Nanobody binding at a helical site on a LexA repressor domain protein

How can a binder cover aromatic side chains that sit among charged ones? Burying a ring is generally favorable, but a charge stripped of water needs a new partner. This is the problem posed by a largely helical site on the LexA repressor DNA-binding domain-containing protein from Halobacteriovorax sp. Nothing here is measured experimentally: structures and binding effects alike are computational predictions.

Target sequence: MLSIYQEERLKEKKTYPKMREIGVFIRKFSREHGYAPSYRDLQDGCDISSTSVVQFYLNKMRGEGLLFYANGVSRTVRLTDDGKRIFNV

Starting nanobody (VHH) sequence: DVQLVESGGGLVHPGGSLRLSCAASGRGFSIYSTGWFRQAPGKDREFVAAINFSGGSTYYADSVQGRFTISRDNDKNSVYLQMNSLKPEDTAVYYCAAGRGRVRDFPRSPDLYWGRGTQVTVSS

Folding the sequences together gives this model.
């Protein structure tokens, strides 16, 4: 579980608004479809220029403990309990 | 399937303002981009503005940039178009549309759900 200090520093990052948008999209997409979004679904929904940029955000969010996914396997992204709490989803 | 209902159209003098609303229902809307197109008599339908599912990204046609503002209230499943400094050239039927895809791709999106339209008339 992230500390209060860690959460505050995360929310101050310039990348945080897009991380939050991605997290909210993952939650909503999964609820609507019953399966996880692909990189293309994330690119389209979150208005991201390329799948490389999607990969950058997913790696960063995984490193922060906000989500996990299986390398090289499509549609495995899921929010952690911290991710759900921090994004309020 | 998404259903879209536009409202807020009307008659206004040049320089005036109107606010259009698009109320949505159905599955998938919560993750869709939504936007506005318009069609004047005898002309092709043209893109006006789009907003993504969260409101974090917007995109405007050059002809309305700085005068129109698109916004979204997901608690009400609604998208709005605030139209300021209206000109006679803005006279058209305004259509709400929704679908998947980035906002910058919205003008050329092939698989959108469409509303029935609301008339905006700008005349002295």

Numbering is sequential along each chain rather than by an antibody scheme. In the binder's first binding loop, CDR1, I31 rests on target F25, K28 and F29, while S30 and the G28 backbone hydrogen-bond to target E32. In CDR2, F53 covers target F25 and its neighbors, N52 and S54 bond to target E21, and S57 bonds to target D47. In CDR3, R100, R102 and R104 meet target D41, D44 and D47.

Every mutation is in the binder. Each variant is made from and compared with the running best, initially the starting design.

Tighter or looser binding after I31V+F53P+R100K?

Prediction: Much looser. The mutations shrink two side chains touching target F25 and alter the one paired with target D41. The variant cannot be placed reliably on the target, so its contacts offer no explanation and no single mutation can be blamed.

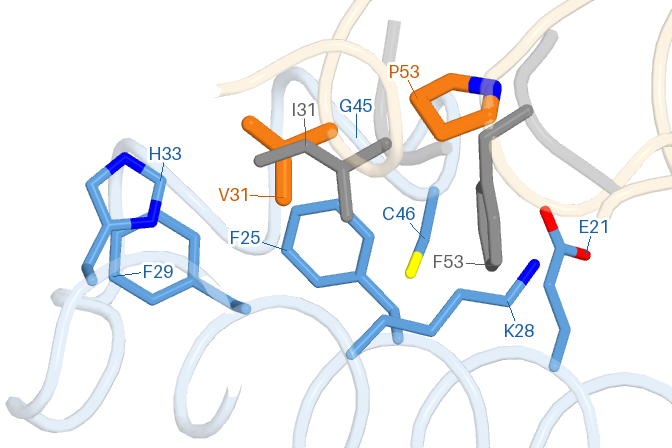
F53P and I31V, with old side chains gray and new ones orange, beside target residues in blue, including F25, K28 and F29. Each close-up shows one of several predicted models, with close polar atoms joined by dashes; the description keeps to bonds found in a majority of the models.

Imagine a binder that differs from the running best only by N52R+G56K+G101R. How would its affinity compare?

Prediction: Far lower. Binder N52 originally hydrogen-bonds to target E21 and the G45 backbone, while both glycines make only glancing contact. No dependable bound structure emerges. Three long, positive side chains may be hard to accommodate, even near acidic residues.

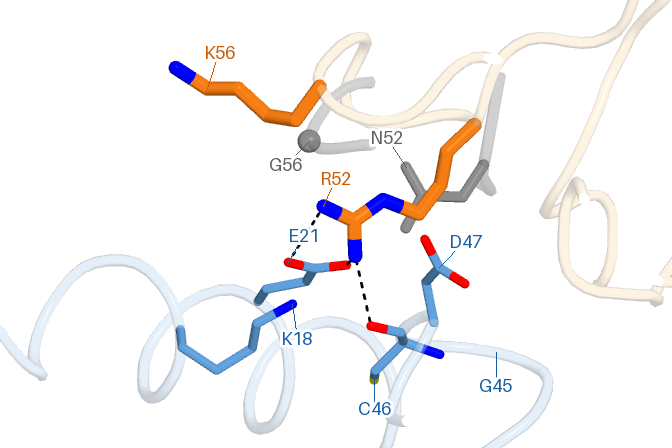
N52R and G56K near target K18, E21, G45 and D47.

Does the S57L+R100G+R102W variant show enhanced affinity over the running best?

Prediction: No, greatly diminished. Leucine cannot reproduce the serine's hydrogen bond to target D47, glycine cannot form a salt bridge with target D41, and tryptophan removes a positive charge beside target D44 and D47. Lost polar pairing is a plausible cause, though the variant's binding geometry is uncertain.

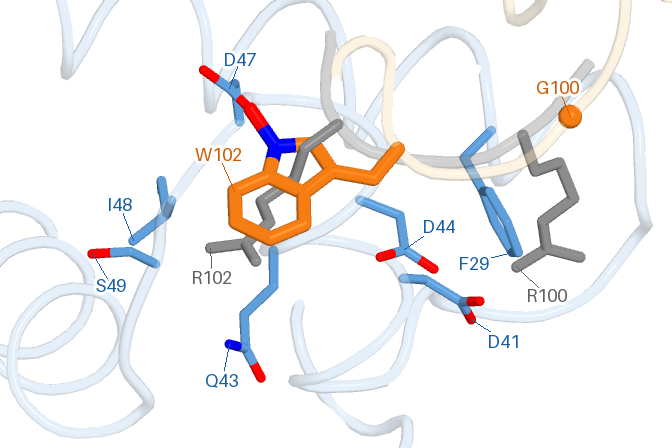
R102W and R100G near target D41, D44 and D47.

Is R27H+I31Q positive, negative or null for affinity?

Prediction: Strongly negative, most likely. Binder R27 only brushes target E32 at this stage, whereas I31 lies against target F25, K28 and F29. A polar glutamine may suit those rings poorly, but there is no trustworthy model of the complex, and R27H could also contribute.

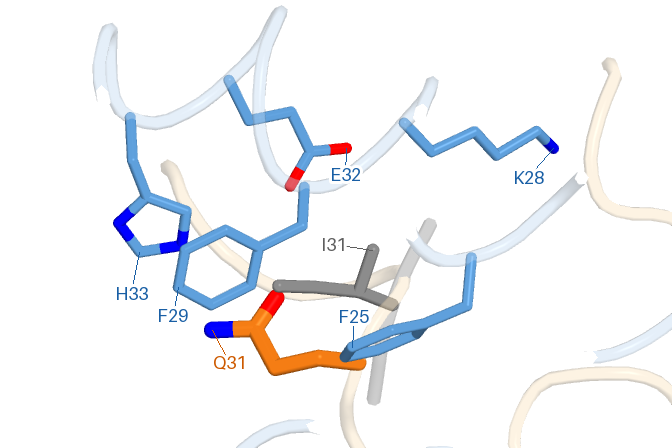
I31Q near target F25, K28 and F29.

Does N52S+R102K make this a weaker binder?

Prediction: Yes, much weaker. The shorter S52 loses the hydrogen bonds to target E21 and G45, and binder S57 loses its bond to target D47. K102 touches target Q43 and D47 and forms a salt bridge with D44. That new pairing apparently fails to offset the disrupted CDR2 bonds.

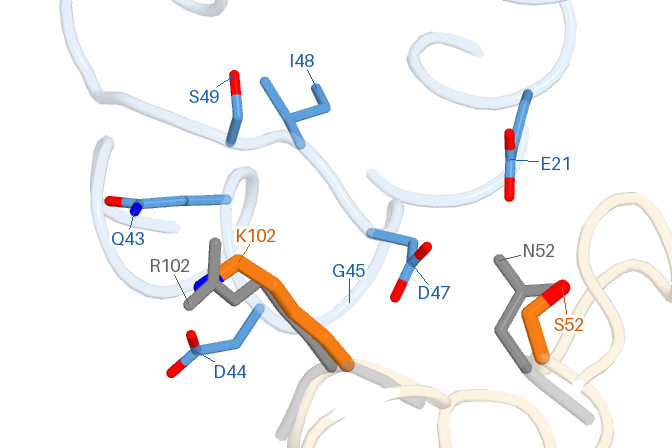
R102K and N52S near target E21, D44, G45 and D47.

Is binding tighter or looser after F53P+G56S+G101A?

Prediction: Tighter, and this variant becomes the running best. P53 retains contact with target F25 and G45 but gives up E21, V24 and K28. S56 adds a hydrogen bond to target E21, while A101, like the glycine before it, hardly reaches target D44. Elsewhere, binder I31 gains contact with target H33, binder R100 meets target F29, and binder R102 forms a salt bridge with target D47.

A compact proline and an extra hydroxyl facing the glutamate may help the loops settle, although the gain belongs to the three mutations together.

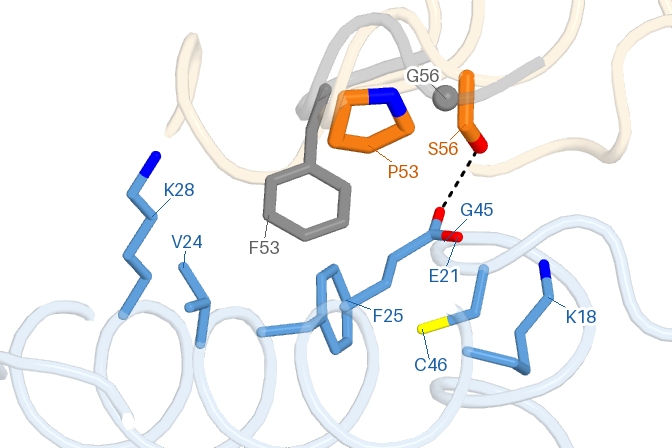
F53P and G56S near target E21, F25 and G45.

Suppose the running best changes only by S33T+R100K. How would its affinity compare?

Prediction: Higher, so both mutations are carried forward. In CDR1, T33 remains at the fringe of target D44. K100 keeps the salt bridge to target D41 but drops the arginine's contact with target F29 and its hydrogen bond to target H33. Binder R102 leaves target Q43 and gains a hydrogen bond to the target I48 backbone. A better-seated CDR3 may be responsible, but the contacts do not clearly explain the gain.

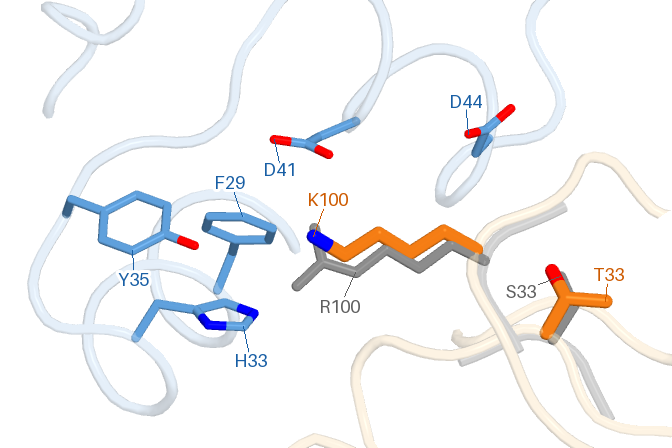
R100K and S33T near target F29, H33, D41 and D44.

Does I31V+T34S enhance affinity over the running best?

Prediction: No, affinity is comparable, and neither mutation is kept. Valine, one carbon smaller, loses target H33 but still covers target F25, K28 and F29, which seems sufficient. Binder position 34 has no consistent target contact before or after.

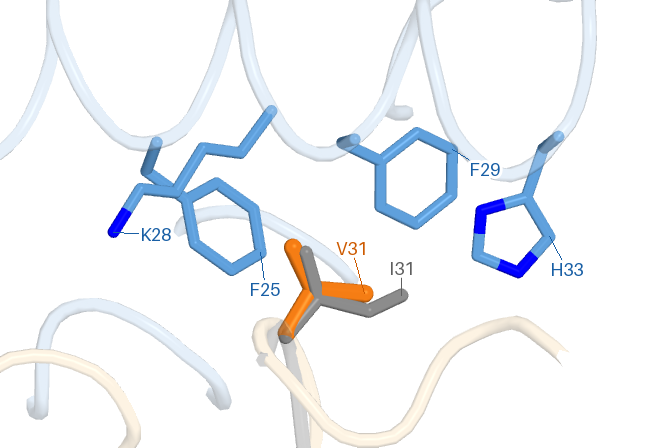
I31V near target F25, K28, F29 and H33.

Would you rate R27H+S30Q+R102Y positive, negative or null for affinity?

Prediction: Most likely very negative. H27 touches target E32 without the arginine's hydrogen bond to its backbone, while Q30 gains a bond to target K28. Y102 contacts target D44 and hydrogen-bonds to D47, but forfeits the salt bridge and the contacts with target I48 and S49. A neutral ring may be a poor substitute for arginine at this acidic loop.

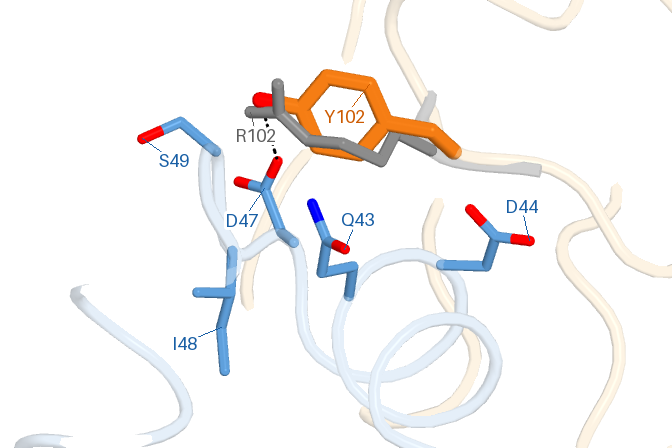
R102Y near target D44, D47, I48 and S49.

Might R27K+S30T+R102I weaken binding?

Prediction: Yes, binding is weaker. K27 touches target E32 but loses the backbone bond, and T30 has no stable contact. I102 rests on target D47 and S49, yet its hydrocarbon side chain supplies neither the salt bridge nor the bond to target I48. Gains elsewhere, including a bond from the binder V103 backbone to target D47, apparently fall short of compensating.

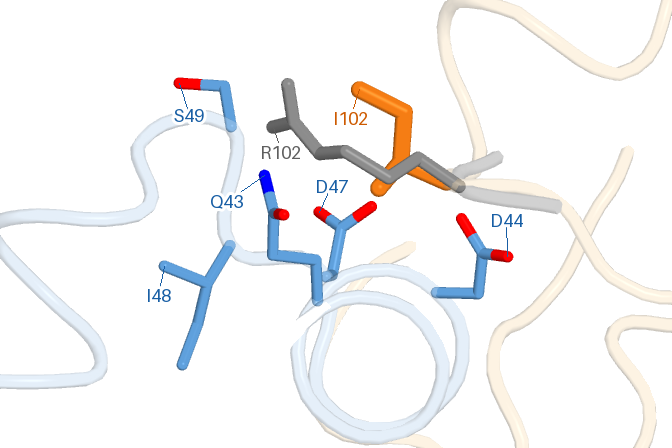
R102I near target D47, I48 and S49.

Tighter or looser binding with I31V+F106L?

Prediction: Neither, really, and the running best stands. V31 again keeps three target partners while losing target H33. CDR3 position 106 makes no lasting contact as phenylalanine or leucine, which may explain why that exchange is tolerated.

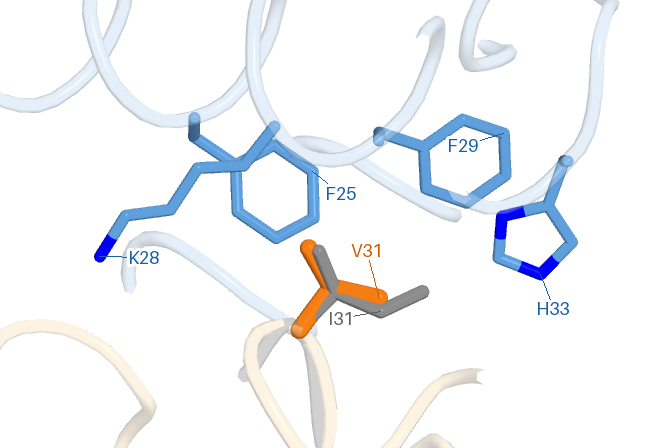
I31V beside target F25, K28, F29 and H33.

Picture the running best with only I31V+D111N added. How would its affinity compare?

Prediction: Roughly unchanged, so the pair is not retained. V31 loses only target H33, as before. D111N removes a negative charge from CDR3, which might seem useful against an acidic site, but neither residue engages the target steadily.

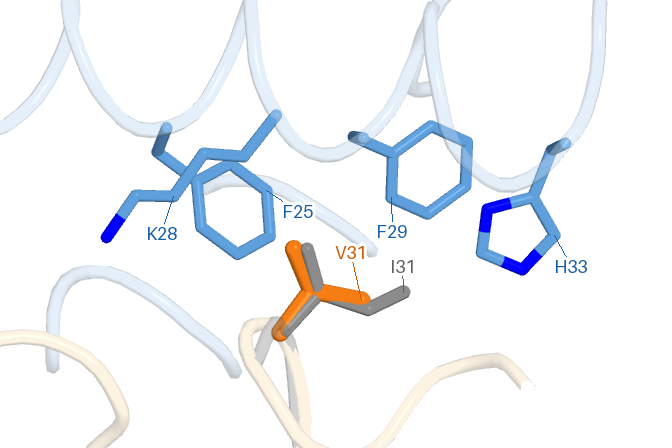
I31V with target F25, K28, F29 and H33.

Does the S30Y+N52L+S54V variant bind more strongly than the running best?

Prediction: No, far less strongly. Leucine and valine cannot make the side-chain hydrogen bonds that N52 and S54 offer target E21, and tyrosine adds bulk near target K28 and E32. No reliable bound arrangement is found. Surrounding a carboxylate with hydrocarbon is a plausible penalty.

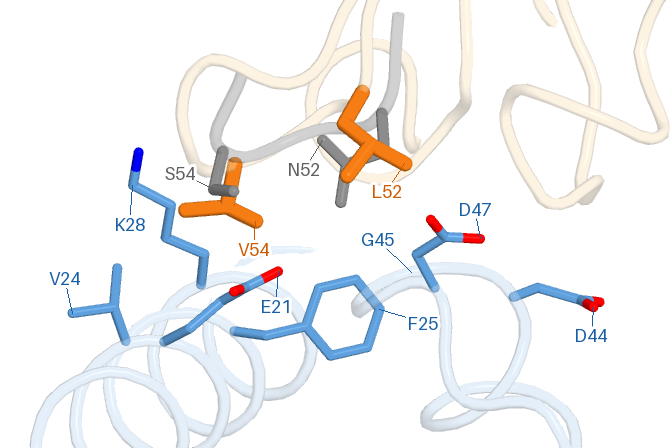
N52L and S54V near target E21, F25 and G45.

Is the effect of I31V+P107G on affinity positive, negative or null?

Prediction: Null, most likely, leaving the running best in place. V31 still meets target F25, K28 and F29 without reaching H33. Glycine could make CDR3 more flexible than proline does, but position 107 has no persistent target contact either way, and no clear cost appears.

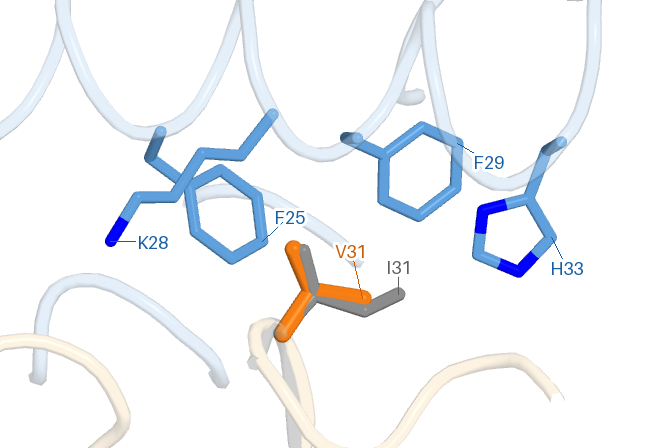
I31V alongside target F25, K28, F29 and H33.

Would P53W+K100Q make the nanobody a weaker binder?

Prediction: Yes, by a large margin. W53 spreads across target E21, V24, F25, K28 and G45 and hydrogen-bonds to the G45 backbone, but binder N52 loses its own bond there. Neutral Q100 loses the salt bridge to target D41, and binder I31 and R102 lose target H33 and S49, respectively. The missing charge, the bulky ring or both may outweigh the broader contact.

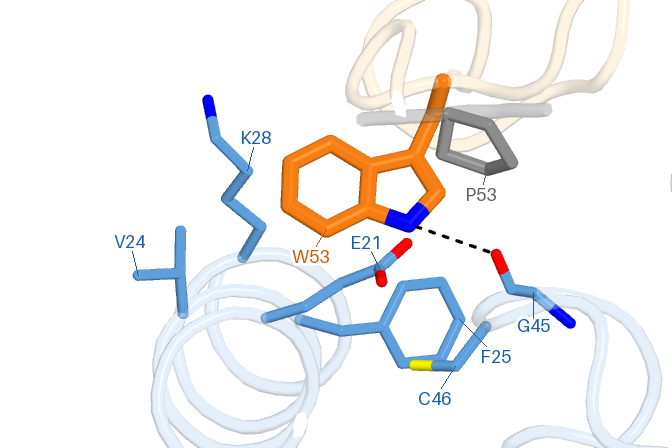
P53W near target E21, V24, F25, K28 and G45.

Does R27Y+G28D+S30A give tighter or looser binding?

Prediction: Much looser. In the running best, binder R27 and G28 both hydrogen-bond with target E32, while S30 only grazes it. The variant's placement is uncertain, but it removes the arginine and puts an acid near that glutamate, so repulsion is possible. Losing glycine's backbone freedom could also matter.

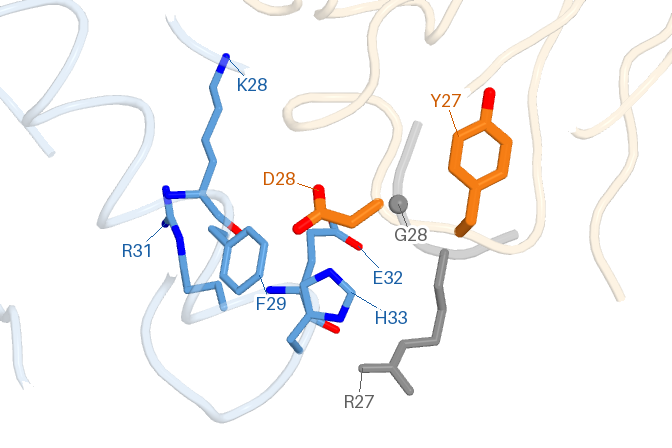
G28D and R27Y, with the variant laid onto the earlier design's pose, near target K28, R31, E32 and H33.

Is affinity enhanced in the G28N+S30E+S54T variant?

Prediction: No, diminished. N28 preserves the backbone bond to target E32, T54 preserves the bond to target E21, and E30 adds a salt bridge to target K28. Binder I31, however, loses contact with that lysine. The trade may be unfavorable, but the contacts do not readily account for the decline.

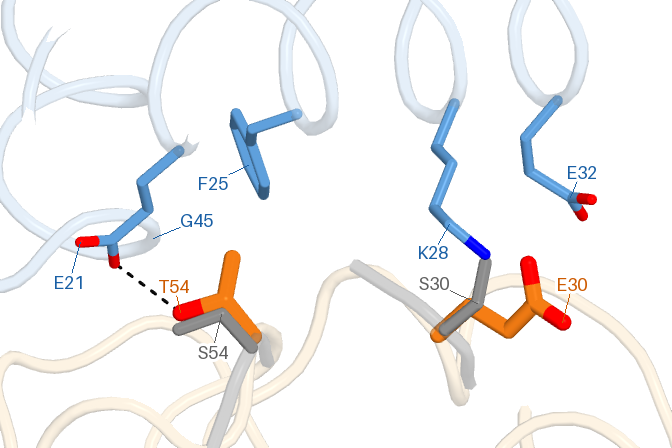
S54T and S30E near target E21, K28 and E32.

How does S30L+R102N rate for affinity: positive, negative or null?

Prediction: Strongly negative, most likely. L30 gains contact with target K28, but the short, neutral N102 rests on target D44 and lets go of D47, I48 and S49. Binder K100 also loses its salt bridge to target D41. Although binder R104 now pairs with target D47, it apparently cannot replace those CDR3 interactions.

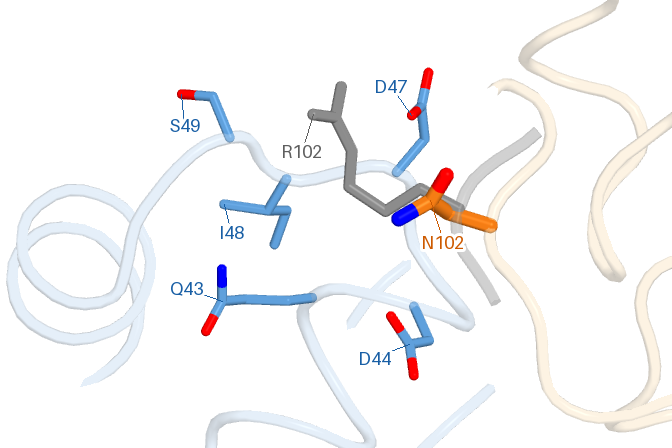
R102N near target D44, D47, I48 and S49.

The overall best design carries S33T+F53P+G56S+R100K+G101A. It is predicted to bind more tightly than the starting nanobody, and its interface is modelled with confidence.

Final sequence: DVQLVESGGGLVHPGGSLRLSCAASGRGFSIYTTGWFRQAPGKDREFVAAINPSGSSTYYADSVQGRFTISRDNDKNSVYLQMNSLKPEDTAVYYCAAGKARVRDFPRSPDLYWGRGTQVTVSS

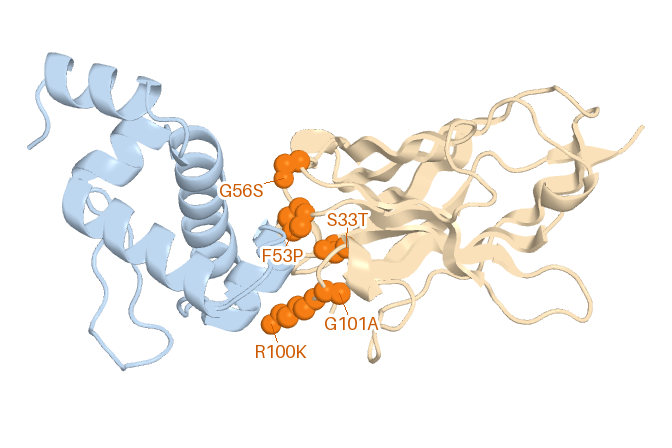
The whole final complex, with the target pale blue, the binder pale orange and side chains that differ from the start shown as orange spheres.

The predictions favor a compact nonpolar center bordered by well-placed polar partners, although every variant combines mutations, so individual roles remain inferences. At the center, binder position 31 suits isoleucine against target F25 and F29, with valine comparable in the final background. Proline at binder position 53 meets target F25 and G45. Context matters, since I31V+F53P+R100K on the starting design is predicted to bind far worse.

Around that center, the predictions favor small hydrogen-bond donors in CDR2: N52, S54 and S56 for target E21, and S57 for target D47. In CDR1 they favor keeping R27 and G28 beside target E32, along with the small S30. In CDR3 they favor a positive residue at position 100, lysine in the best design, for target D41, and arginine at 102 to engage both target D47 and the I48 backbone.

They disfavor combinations that replace binder N52 or R102, swap donors facing the target's acids for hydrocarbon, or remove the charge at position 100. A larger ring or an extra salt bridge is no assurance of better predicted binding when existing interactions are lost along the way.